Biochemist: The target is pyridoxal kinase from Pasteurellaceae, possibly just one domain of it, with this sequence: MKNVLSIQSHVVYGFAGNKSATFPMQLLGVDVWALNTVQFSNHTQYGKWTGMVIPQEQIREIVTGLDNIEKLQECDALLSGYLGSPEQVDQILYTLEQIKNTTQMQFIYAIL

The binder is a nanobody that starts as: EVQLVESGGGLVQAGGSLRLSCVASGITLGNYRHAWYRQPPGNERDWVATILSSSIRYADSVKGRFTVSRDNAKNTLYLQMNSLEPEDTATYYCWDFYNNIWGQGTLVTVSS

Here is the predicted structure of the unmutated complex.
């Protein structure tokens, strides 16, 4: 397993989502394709934060872009975690189906 | 409003040929991955062939016998099937990557 598409949050300060997951996976020799669902100052447990939720359609557009360069078919796993909105769930399901329809080999899906 | 409509299926003797058409509406073919799949009676849907702007790929079972083409002016995807075998009997579907839309299918029956 070498290529993981990771659809998770991003925080500038601290460790959550893709920011916390990317480095450990890279140490294990995984190429992490980080797709951020939000750009936040910090995780929401601080009670306040700033930033933006990435518009839901951007997940589809980035996945399509990866397929346009013939790389989506090389995806070995999809990792999903903290989402910025319920509408992003539909985009995760879309992404799962598109990977399954383009890769046919070994594919692993995990929700955190 | 996005729709794919397959046609051209029918009964044909082994060794014969058929040309399937998939007419798209509500989208423009040529920008994204499109594919043909088939579902043999009582079995799962199998990948047949894929076209993405610079690349065409075929399942091993149809290589050399089937040819995919796209006519952007007619917004139509084609599957030319030659040297048909009874094992090719299936309902054939076209698929649009971007919208994750399937046609209703067209039945191909190959008799010995």
């Amino acid at each position: 397993m070498k290529n993981v598409l990771s659809i998770q949050s991003h925080v500038v300060y601290g460790f959550a989502g893709n920011k916390s997951a990317t480095f450990p996976m890279q140490l294990l020799g995984v190429d992490v394709w980080a797709l951020n669902t939000v750009q936040f100052s910090n995780h929401t447990q601080y009670g306040k934060w700033t930033g933006m939720v990435i518009p839901q359609e951007q997940i589809r557009e980035i996945v399509t872009g990866l397929d346009n360069i013939e790389k989506l078919q090389e995806c070995d796993a999809l990792l999903s975690g903290y989402l910025g909105s319920p509408e992003q769930v539909d985009q995760i399901l879309y992404t799962l189906e598109q990977i399954k329809n383009t890769t046919q080999m070994q594919f692993i899906y995990a929700i955190l | 409003e996005v729709q794919l409509v397959e046609s051209g299926g029918g009964l044909v003797q082994a060794g014969g040929s058929l040309r399937l058409s998939c007419v798209a509406s509500g989208i423009t073919l040529g920008n994204y991955r499109h594919a043909w799949y088939r579902q043999p009676p009582g079995n799962e849907r199998d990948w047949v062939a894929t076209i993405l702007s610079s690349s065409i790929r075929y399942a091993d079972s149809v290589k050399g016998r089937f040819t995919v083409s796209r006519d952007n002016a007619k917004n139509t995807l084609y599957l030319q099937m030659n040297s048909l075998e009874p094992e090719d009997t299936a309902t054939y579907y076209c698929w649009d990557f971007y919208n994750n839309i399937w046609g209703q299918g067209t039945l191909v029956t190959v008799s010995s």

Where do they meet?

Structural biologist: On a mostly helical surface of the target, spanning Arg60 to Gln73 and Tyr94 to Thr102. It includes the acidic Glu61, Asp67, Glu97 and, in a loop, Glu70. Numbering is sequential along each chain, rather than by an antibody scheme. All structures and binding effects here are computed, and none has been tested experimentally. We compare each design with the best so far, the reference, which is initially the starting nanobody.

Biochemist: The first design makes the binder edits Asn31Pro, Ser54Pro and Phe97Lys. What do the original residues touch?

Structural biologist: Asn31 in CDR1 grazes the target's Asn68, and Ser54 in CDR2 has no steady partner. Phe97 in CDR3 nestles against the target's Thr64, Asp67, Leu72, Gln98 and Thr102, with backbone hydrogen bonds to Tyr94 and Gln98. Computed binding goes down sharply, and no reliable pose emerges. Lysine may suit that niche poorly, but the prolines could also distort their loops.

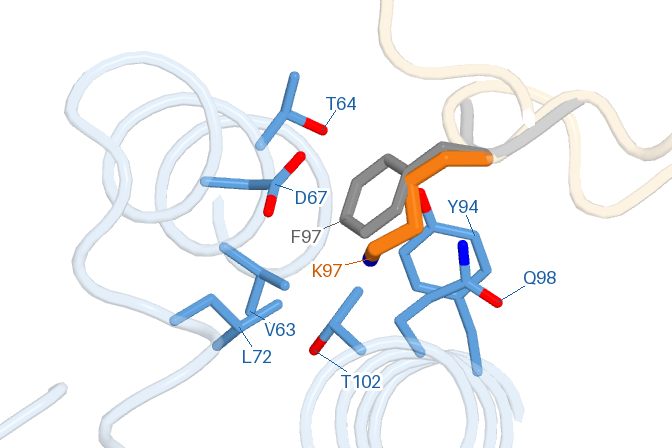
Phe97Lys is overlaid on the reference pose near target Thr64, Asp67 and Leu72, with the old side chain gray, the new one orange and target residues blue. Each close-up shows one of several predicted models, with close polar atoms joined by dashes; the text counts only contacts that most of the models share.

Biochemist: What about Tyr32Ile, Leu52Val and Tyr98Arg?

Structural biologist: The binder's Tyr32 rests on target Thr64, and its Leu52 on Glu70. Its Tyr98 lies against Arg60, Glu61 and Thr64 and hydrogen-bonds to Glu61. The combination is predicted to diminish binding. Val52 still meets Glu70, and Arg98 forms a salt bridge with Glu61, but loses the packing on Arg60, while Ile32 only brushes the target. The new charge pair may not repay the lost aromatic packing.

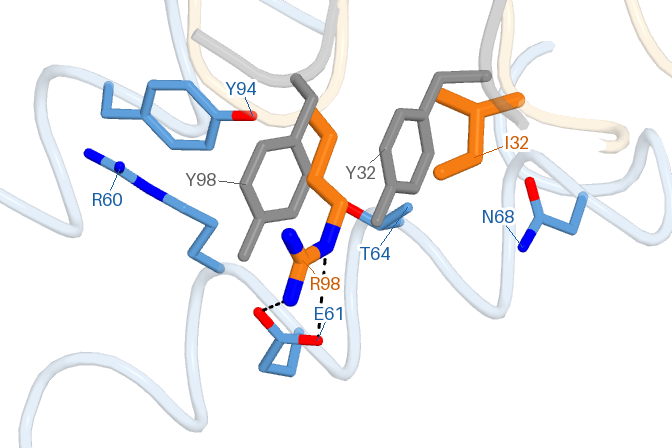
Tyr98Arg and Tyr32Ile appear with target Arg60, Glu61, Thr64 and Asn68.

Biochemist: And Phe97Leu alone, replacing the ring beside target Thr64 and Leu72?

Structural biologist: It is predicted to diminish binding greatly, leaving no dependable pose. Leucine is still hydrophobic, so I infer that the ring's size and flat shape matter.

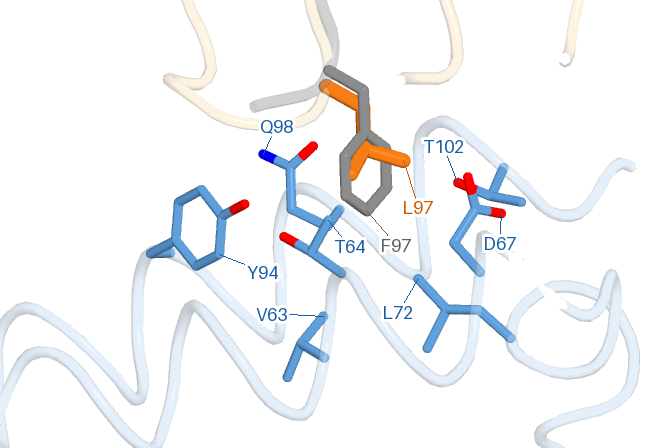
Phe97Leu is shown among target Thr64, Asp67, Leu72 and Gln98.

Biochemist: How does Phe97Ser fare in that same niche?

Structural biologist: Computed binding goes far down, and the placement becomes uncertain. Serine can hydrogen-bond, but probably leaves most of the ring's space empty.

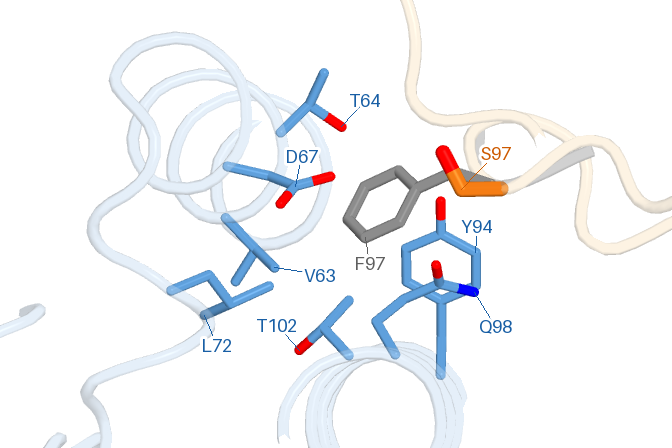
Phe97Ser is shown among target Thr64, Asp67, Leu72 and Gln98.

Biochemist: Next come Arg33Tyr, Trp95Phe and Asn100Ser.

Structural biologist: The binder's Arg33 makes a salt bridge with target Asp67 and a hydrogen bond to Gln73. In CDR3, Trp95 leans on target Gln98 and Asn101, and Asn100 on Tyr94 and Gln98. Predicted binding falls steeply, with no convincing pose. Removing the salt bridge is a plausible cause, though the smaller side chains in CDR3 may contribute.

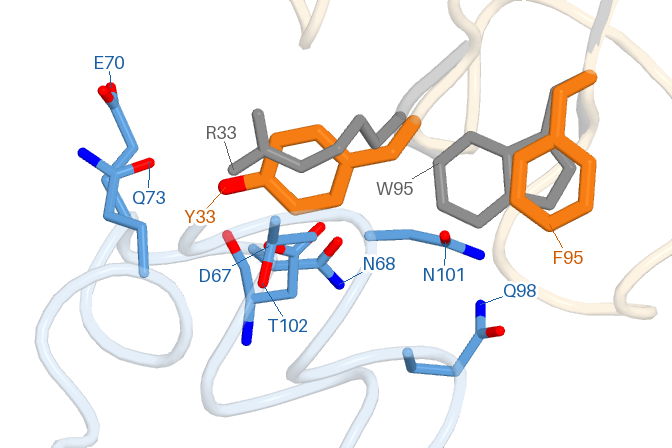
Arg33Tyr and Trp95Phe are overlaid on the reference pose near target Asp67, Gln73 and Asn101.

Biochemist: Suppose we combine Leu52Lys, Trp95Leu and Phe97Gly.

Structural biologist: Those replace the contact with target Glu70 and the CDR3 rings that meet Gln98. They are predicted to diminish binding severely, and the complex is left undefined. Losing both rings probably outweighs any attraction between lysine and Glu70.

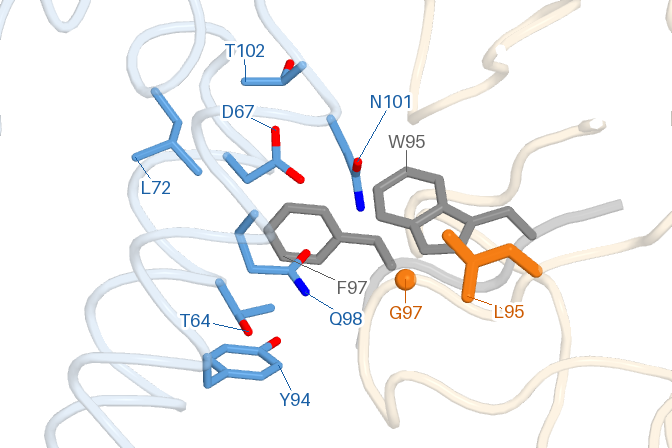
Phe97Gly and Trp95Leu appear with target Asp67, Leu72, Gln98 and Asn101.

Biochemist: What happens with Trp95Tyr, Phe97Tyr and Asn100Asp?

Structural biologist: All the original residues touch target Gln98. Computed binding goes down a long way, without a trustworthy pose. Keeping the rings aromatic is not enough here. Tyr97 might bury a hydroxyl unfavorably, or Asp100 might repel target Glu97, but the effects cannot be separated.

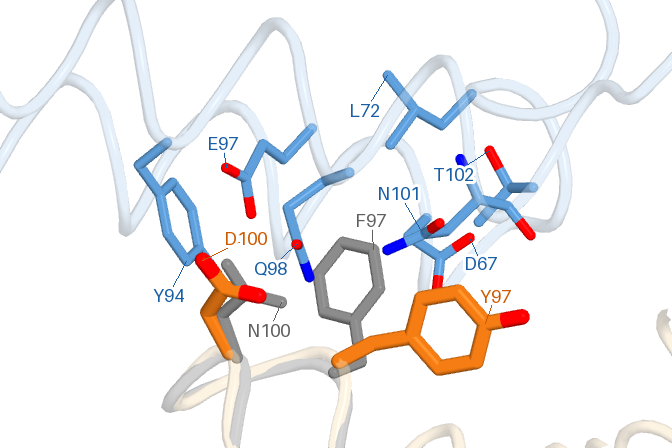
Phe97Tyr and Asn100Asp are overlaid on the reference pose near target Leu72, Tyr94 and Glu97.

Biochemist: And Phe97Lys with Tyr98Asn and Asn100Trp?

Structural biologist: The original CDR3 residues together span the target's two helical stretches, from Arg60 across to Gln98. The predicted loss is large, and the nanobody finds no clear placement. Removing the neighboring rings at 97 and 98 likely strips away too much packing, whatever Trp100 offers.

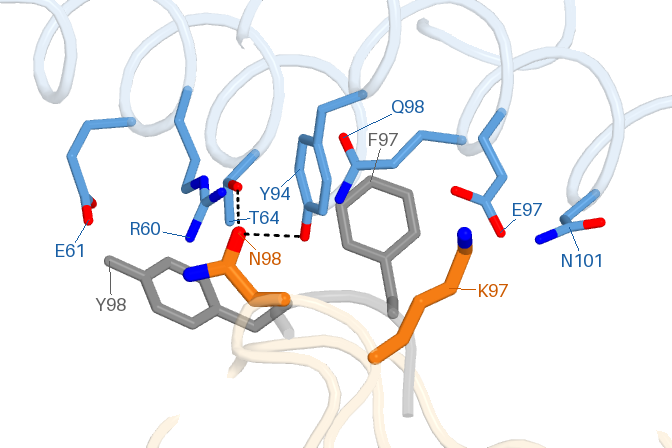
Phe97Lys and Tyr98Asn appear with target Arg60, Glu61, Thr64 and Gln98.

Biochemist: Now take Tyr32Trp, Leu52Arg and Tyr98Leu.

Structural biologist: Again, binder Tyr32 touches Thr64, Leu52 touches Glu70, and Tyr98 covers Arg60, Glu61 and Thr64. This set is predicted to boost binding and becomes the reference. Trp32 stays on Thr64, and Leu98 keeps the packing but lacks the hydrogen bond to Glu61. Arg52 still lies against Glu70, and adds a salt bridge to Asp67 and a hydrogen bond to its backbone. Meanwhile, binder Arg33 trades its hydrogen bond to Gln73 for one to Thr102, and framework Tyr37 loses its bond to Asn101. A long cation in this acidic patch is an appealing explanation, though Arg52 is not tested alone.

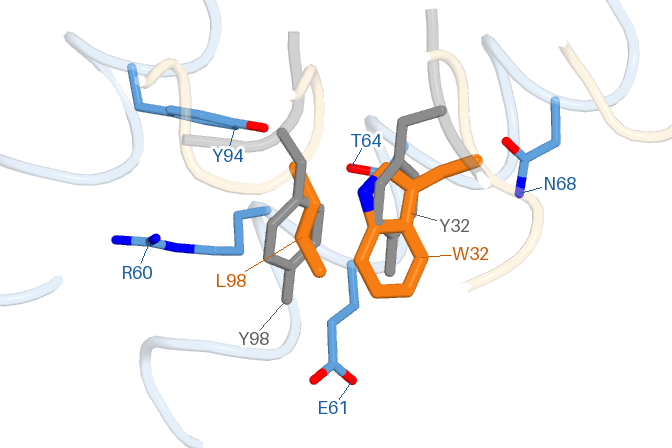
Tyr98Leu and Tyr32Trp appear with target Arg60, Glu61, Thr64 and Asn68.

Biochemist: From that reference, what do Arg52His, Ser54His and Arg57Phe do?

Structural biologist: In CDR2, Arg52 pairs with target Asp67, Arg57 pairs with Glu70, and Ser54 now hydrogen-bonds to Glu70 and the Asn68 backbone. Computed binding goes down heavily, and no credible pose remains. Histidine is mostly neutral and phenylalanine uncharged, so the loop probably stops complementing the acidic patch.

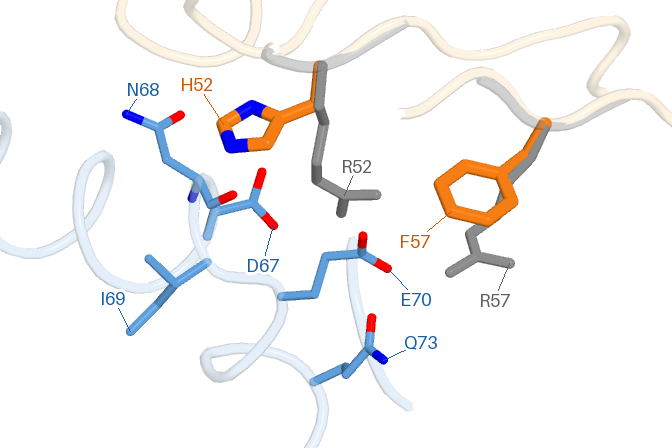
Arg52His and Arg57Phe are overlaid on the reference pose near target Asp67, Asn68 and Glu70.

Biochemist: How about Trp32Tyr, Arg52Gly and Leu98Pro?

Structural biologist: Binder Trp32 sits on Thr64, Arg52 engages Asp67 and Glu70, and Leu98 covers Arg60, Glu61 and Thr64. These edits are predicted to diminish binding. Tyr32 touches Thr64 and Asn68, but Gly52 hardly reaches Glu70, and binder Arg57 loses its salt bridge there. Pro98 keeps Thr64 and the backbone bond to Tyr94 while letting go of Arg60 and Glu61. Lost charge pairing and reduced packing could both matter.

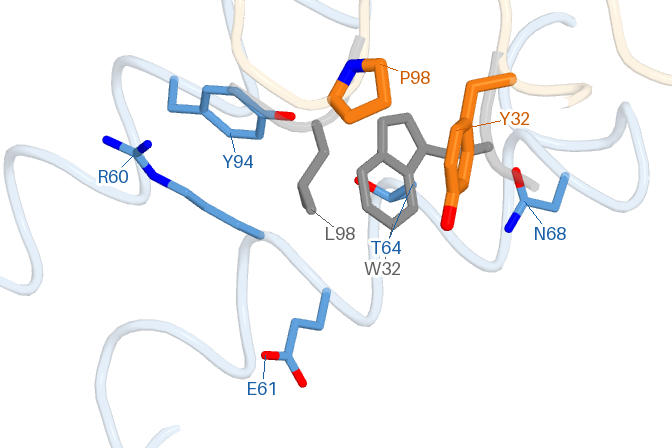
Leu98Pro and Trp32Tyr appear with target Arg60, Glu61, Thr64 and Asn68.

Biochemist: Another design has Arg33Gln, Ser54Asp and Leu98Tyr.

Structural biologist: Binder Arg33 bonds to Asp67 and Thr102, Ser54 to Asn68 and Glu70, and Leu98 lies beside Arg60 and Glu61. Predicted binding drops drastically, with no settled pose. I suspect the charges: one edit removes Asp67's partner at 33, and another puts an acid near Glu70.

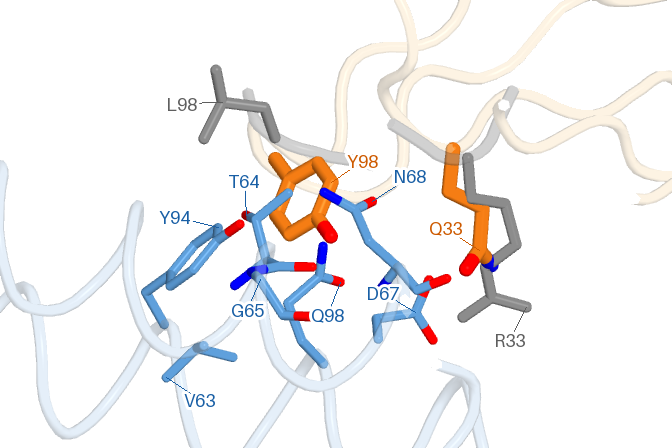
Leu98Tyr and Arg33Gln are overlaid on the reference pose near target Thr64, Asp67 and Tyr94.

Biochemist: What of Arg33Asp, Ser55Asp and Phe97Tyr?

Structural biologist: Binder Arg33 pairs with Asp67, Ser55 hydrogen-bonds to Glu70, and Phe97 fills its niche, now also touching Val63. Computed binding goes down markedly, and the pose is unresolved. Both aspartates would face target acids, so repulsion is likely. The tyrosine's share remains unknown.

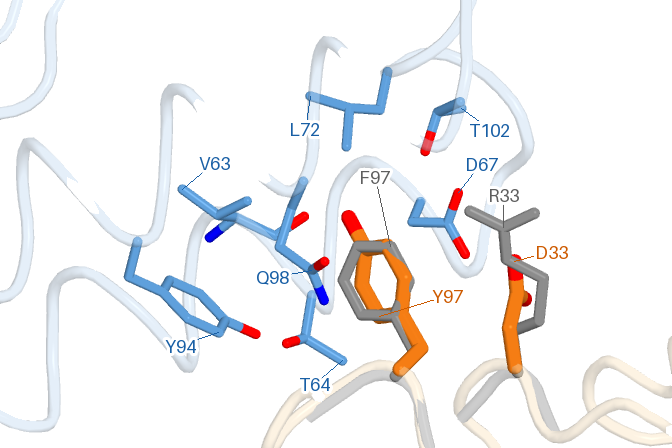
Phe97Tyr and Arg33Asp are overlaid on the reference pose near target Val63, Asp67 and Leu72.

Biochemist: And Asn100Asp by itself, where the asparagine rests on target Tyr94 and Gln98?

Structural biologist: That is predicted to diminish binding. Aspartate keeps the same packing but brings a negative charge close to target Glu97. Since the shape hardly changes, repulsion is the likeliest reason.

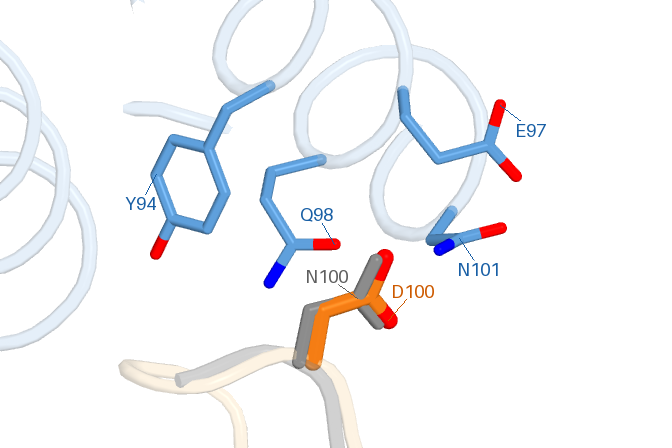
Asn100Asp is shown with target Tyr94, Glu97, Gln98 and Asn101.

Biochemist: What does Leu98Trp do, given that the leucine covers target Arg60, Glu61 and Thr64?

Structural biologist: Computed binding goes down substantially. Trp98 reaches Val63, Tyr94 and Gln98 but leaves Glu61, while binder Phe97 loses Val63 and Asn100 loses its packing on Tyr94. The bulky ring may disturb its neighbors, so touching more of the target need not help.

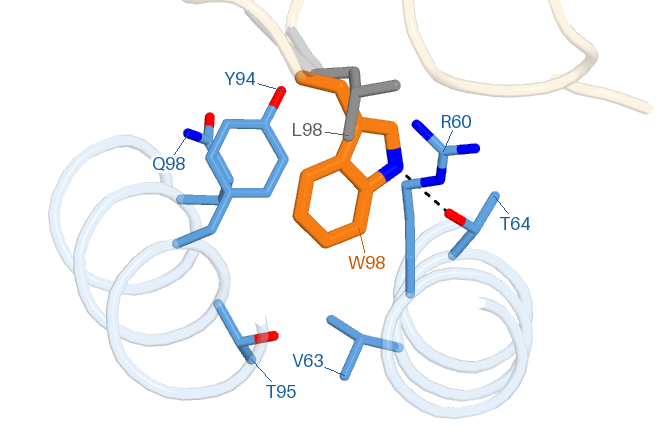
Leu98Trp is shown near target Arg60, Val63, Tyr94 and Gln98, with the old binder overlaid on the new pose.

Biochemist: And Leu98Tyr alone, on that same surface?

Structural biologist: It is predicted to boost binding, and this becomes the reference, with Trp32 and Arg52 carried forward. Tyr98 retains the packing, restores the hydrogen bond to Glu61 and adds a backbone bond to Arg60. Binder Asn100 also gains a hydrogen bond to Asn101. Tyrosine seems to offer both a fitting size and a useful hydroxyl. This suggests that the earlier gain comes from Trp32, Arg52 or both, despite Leu98.

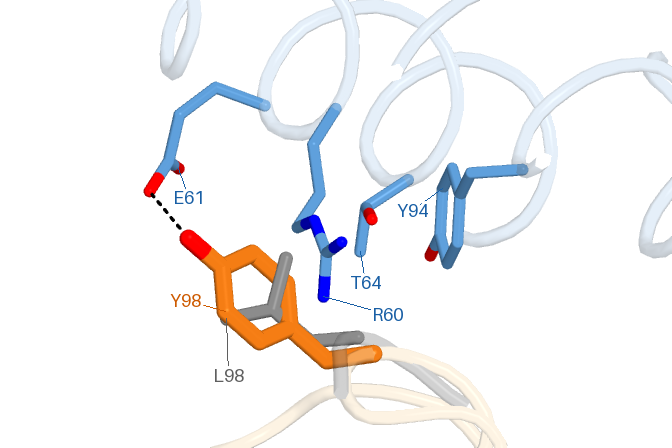
Leu98Tyr is shown with target Arg60, Glu61, Thr64 and Tyr94.

Biochemist: How does Phe97Leu behave in this background, where the ring meets target Thr64, Asp67, Leu72 and Gln98?

Structural biologist: It is predicted to diminish binding greatly. This time there is a pose to inspect: Leu97 keeps Thr64 and Asp67 but loses Leu72 and Gln98, including the backbone bond to Gln98. That supports the idea that leucine cannot span the niche.

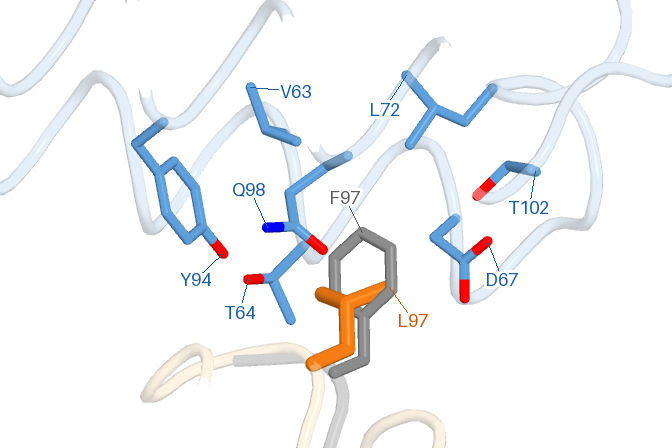
Phe97Leu is shown among target Thr64, Asp67, Leu72 and Gln98.

Biochemist: Consider Ser54Thr, Phe97Ser and Tyr98Lys.

Structural biologist: Binder Ser54 only skims Asn68 and Glu70 in this reference, while Phe97 occupies the niche by Leu72 and Tyr98 bonds to Glu61. Computed binding goes far down, with no well-defined pose. Phe97Ser alone has a similar effect on the starting nanobody, so it may be sufficient here.

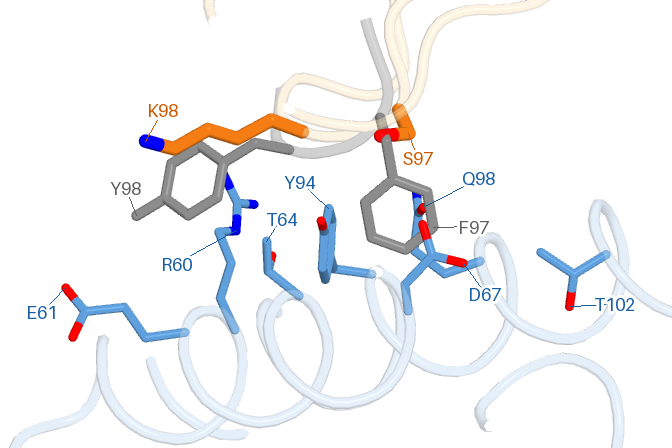
Phe97Ser and Tyr98Lys appear with target Arg60, Glu61, Asp67 and Gln98.

Biochemist: And Arg52Lys, Ser55Val and Asn100Phe?

Structural biologist: Binder Arg52 now bridges both Asp67 and Glu70, Ser55 hydrogen-bonds to Glu70, and Asn100 to Asn101. The predicted loss is severe, and no reliable placement survives. Lysine keeps the charge but lacks arginine's broad hydrogen-bonding group, and the other edits remove polar side chains. Any of them could be responsible.

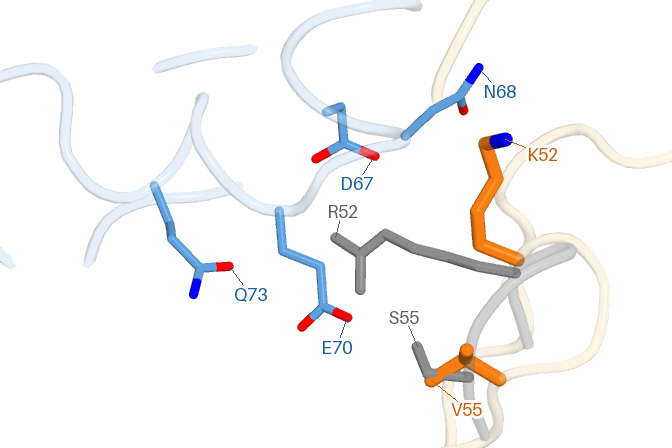
Arg52Lys and Ser55Val are overlaid on the reference pose near target Asp67, Asn68 and Glu70.

Biochemist: Which design is best overall?

Structural biologist: The one with Tyr32Trp and Leu52Arg, and tyrosine back at 98. Its computed binding is far above that of the start, although the modeled interface is only moderately certain. Its sequence is: EVQLVESGGGLVQAGGSLRLSCVASGITLGNWRHAWYRQPPGNERDWVATIRSSSIRYADSVKGRFTVSRDNAKNTLYLQMNSLEPEDTATYYCWDFYNNIWGQGTLVTVSS

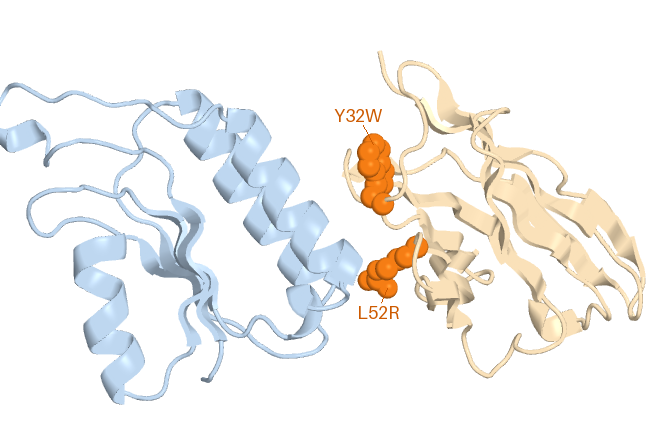
The final complex has the target in pale blue and the binder in pale orange, with side chains that differ from the start as orange spheres.

Biochemist: So what does this target want from a binder?

Structural biologist: The predictions favor an aromatic CDR3 across the helices, with positive charge alongside. The clearest preference is phenylalanine at binder position 97, reaching from target Thr64 and Asp67 to Leu72 and Gln98. At 98 they favor tyrosine, which packs on Arg60 and Thr64 and hydrogen-bonds to Glu61. Neutral Asn100 and Trp95 meet the edge around target Asn101.

For the target's Asp67 and Glu70, they favor arginines at binder positions 33, 52 and 57, supported by the hydroxyl of Ser55, though that evidence comes from combined edits. Trp32 is retained, but it has no clear contact in the final model and its own contribution is unknown.

They argue against shrinking Phe97, putting tryptophan at 98, stripping away those arginines, or placing acidic side chains near the target's Asp67, Glu70 or Glu97.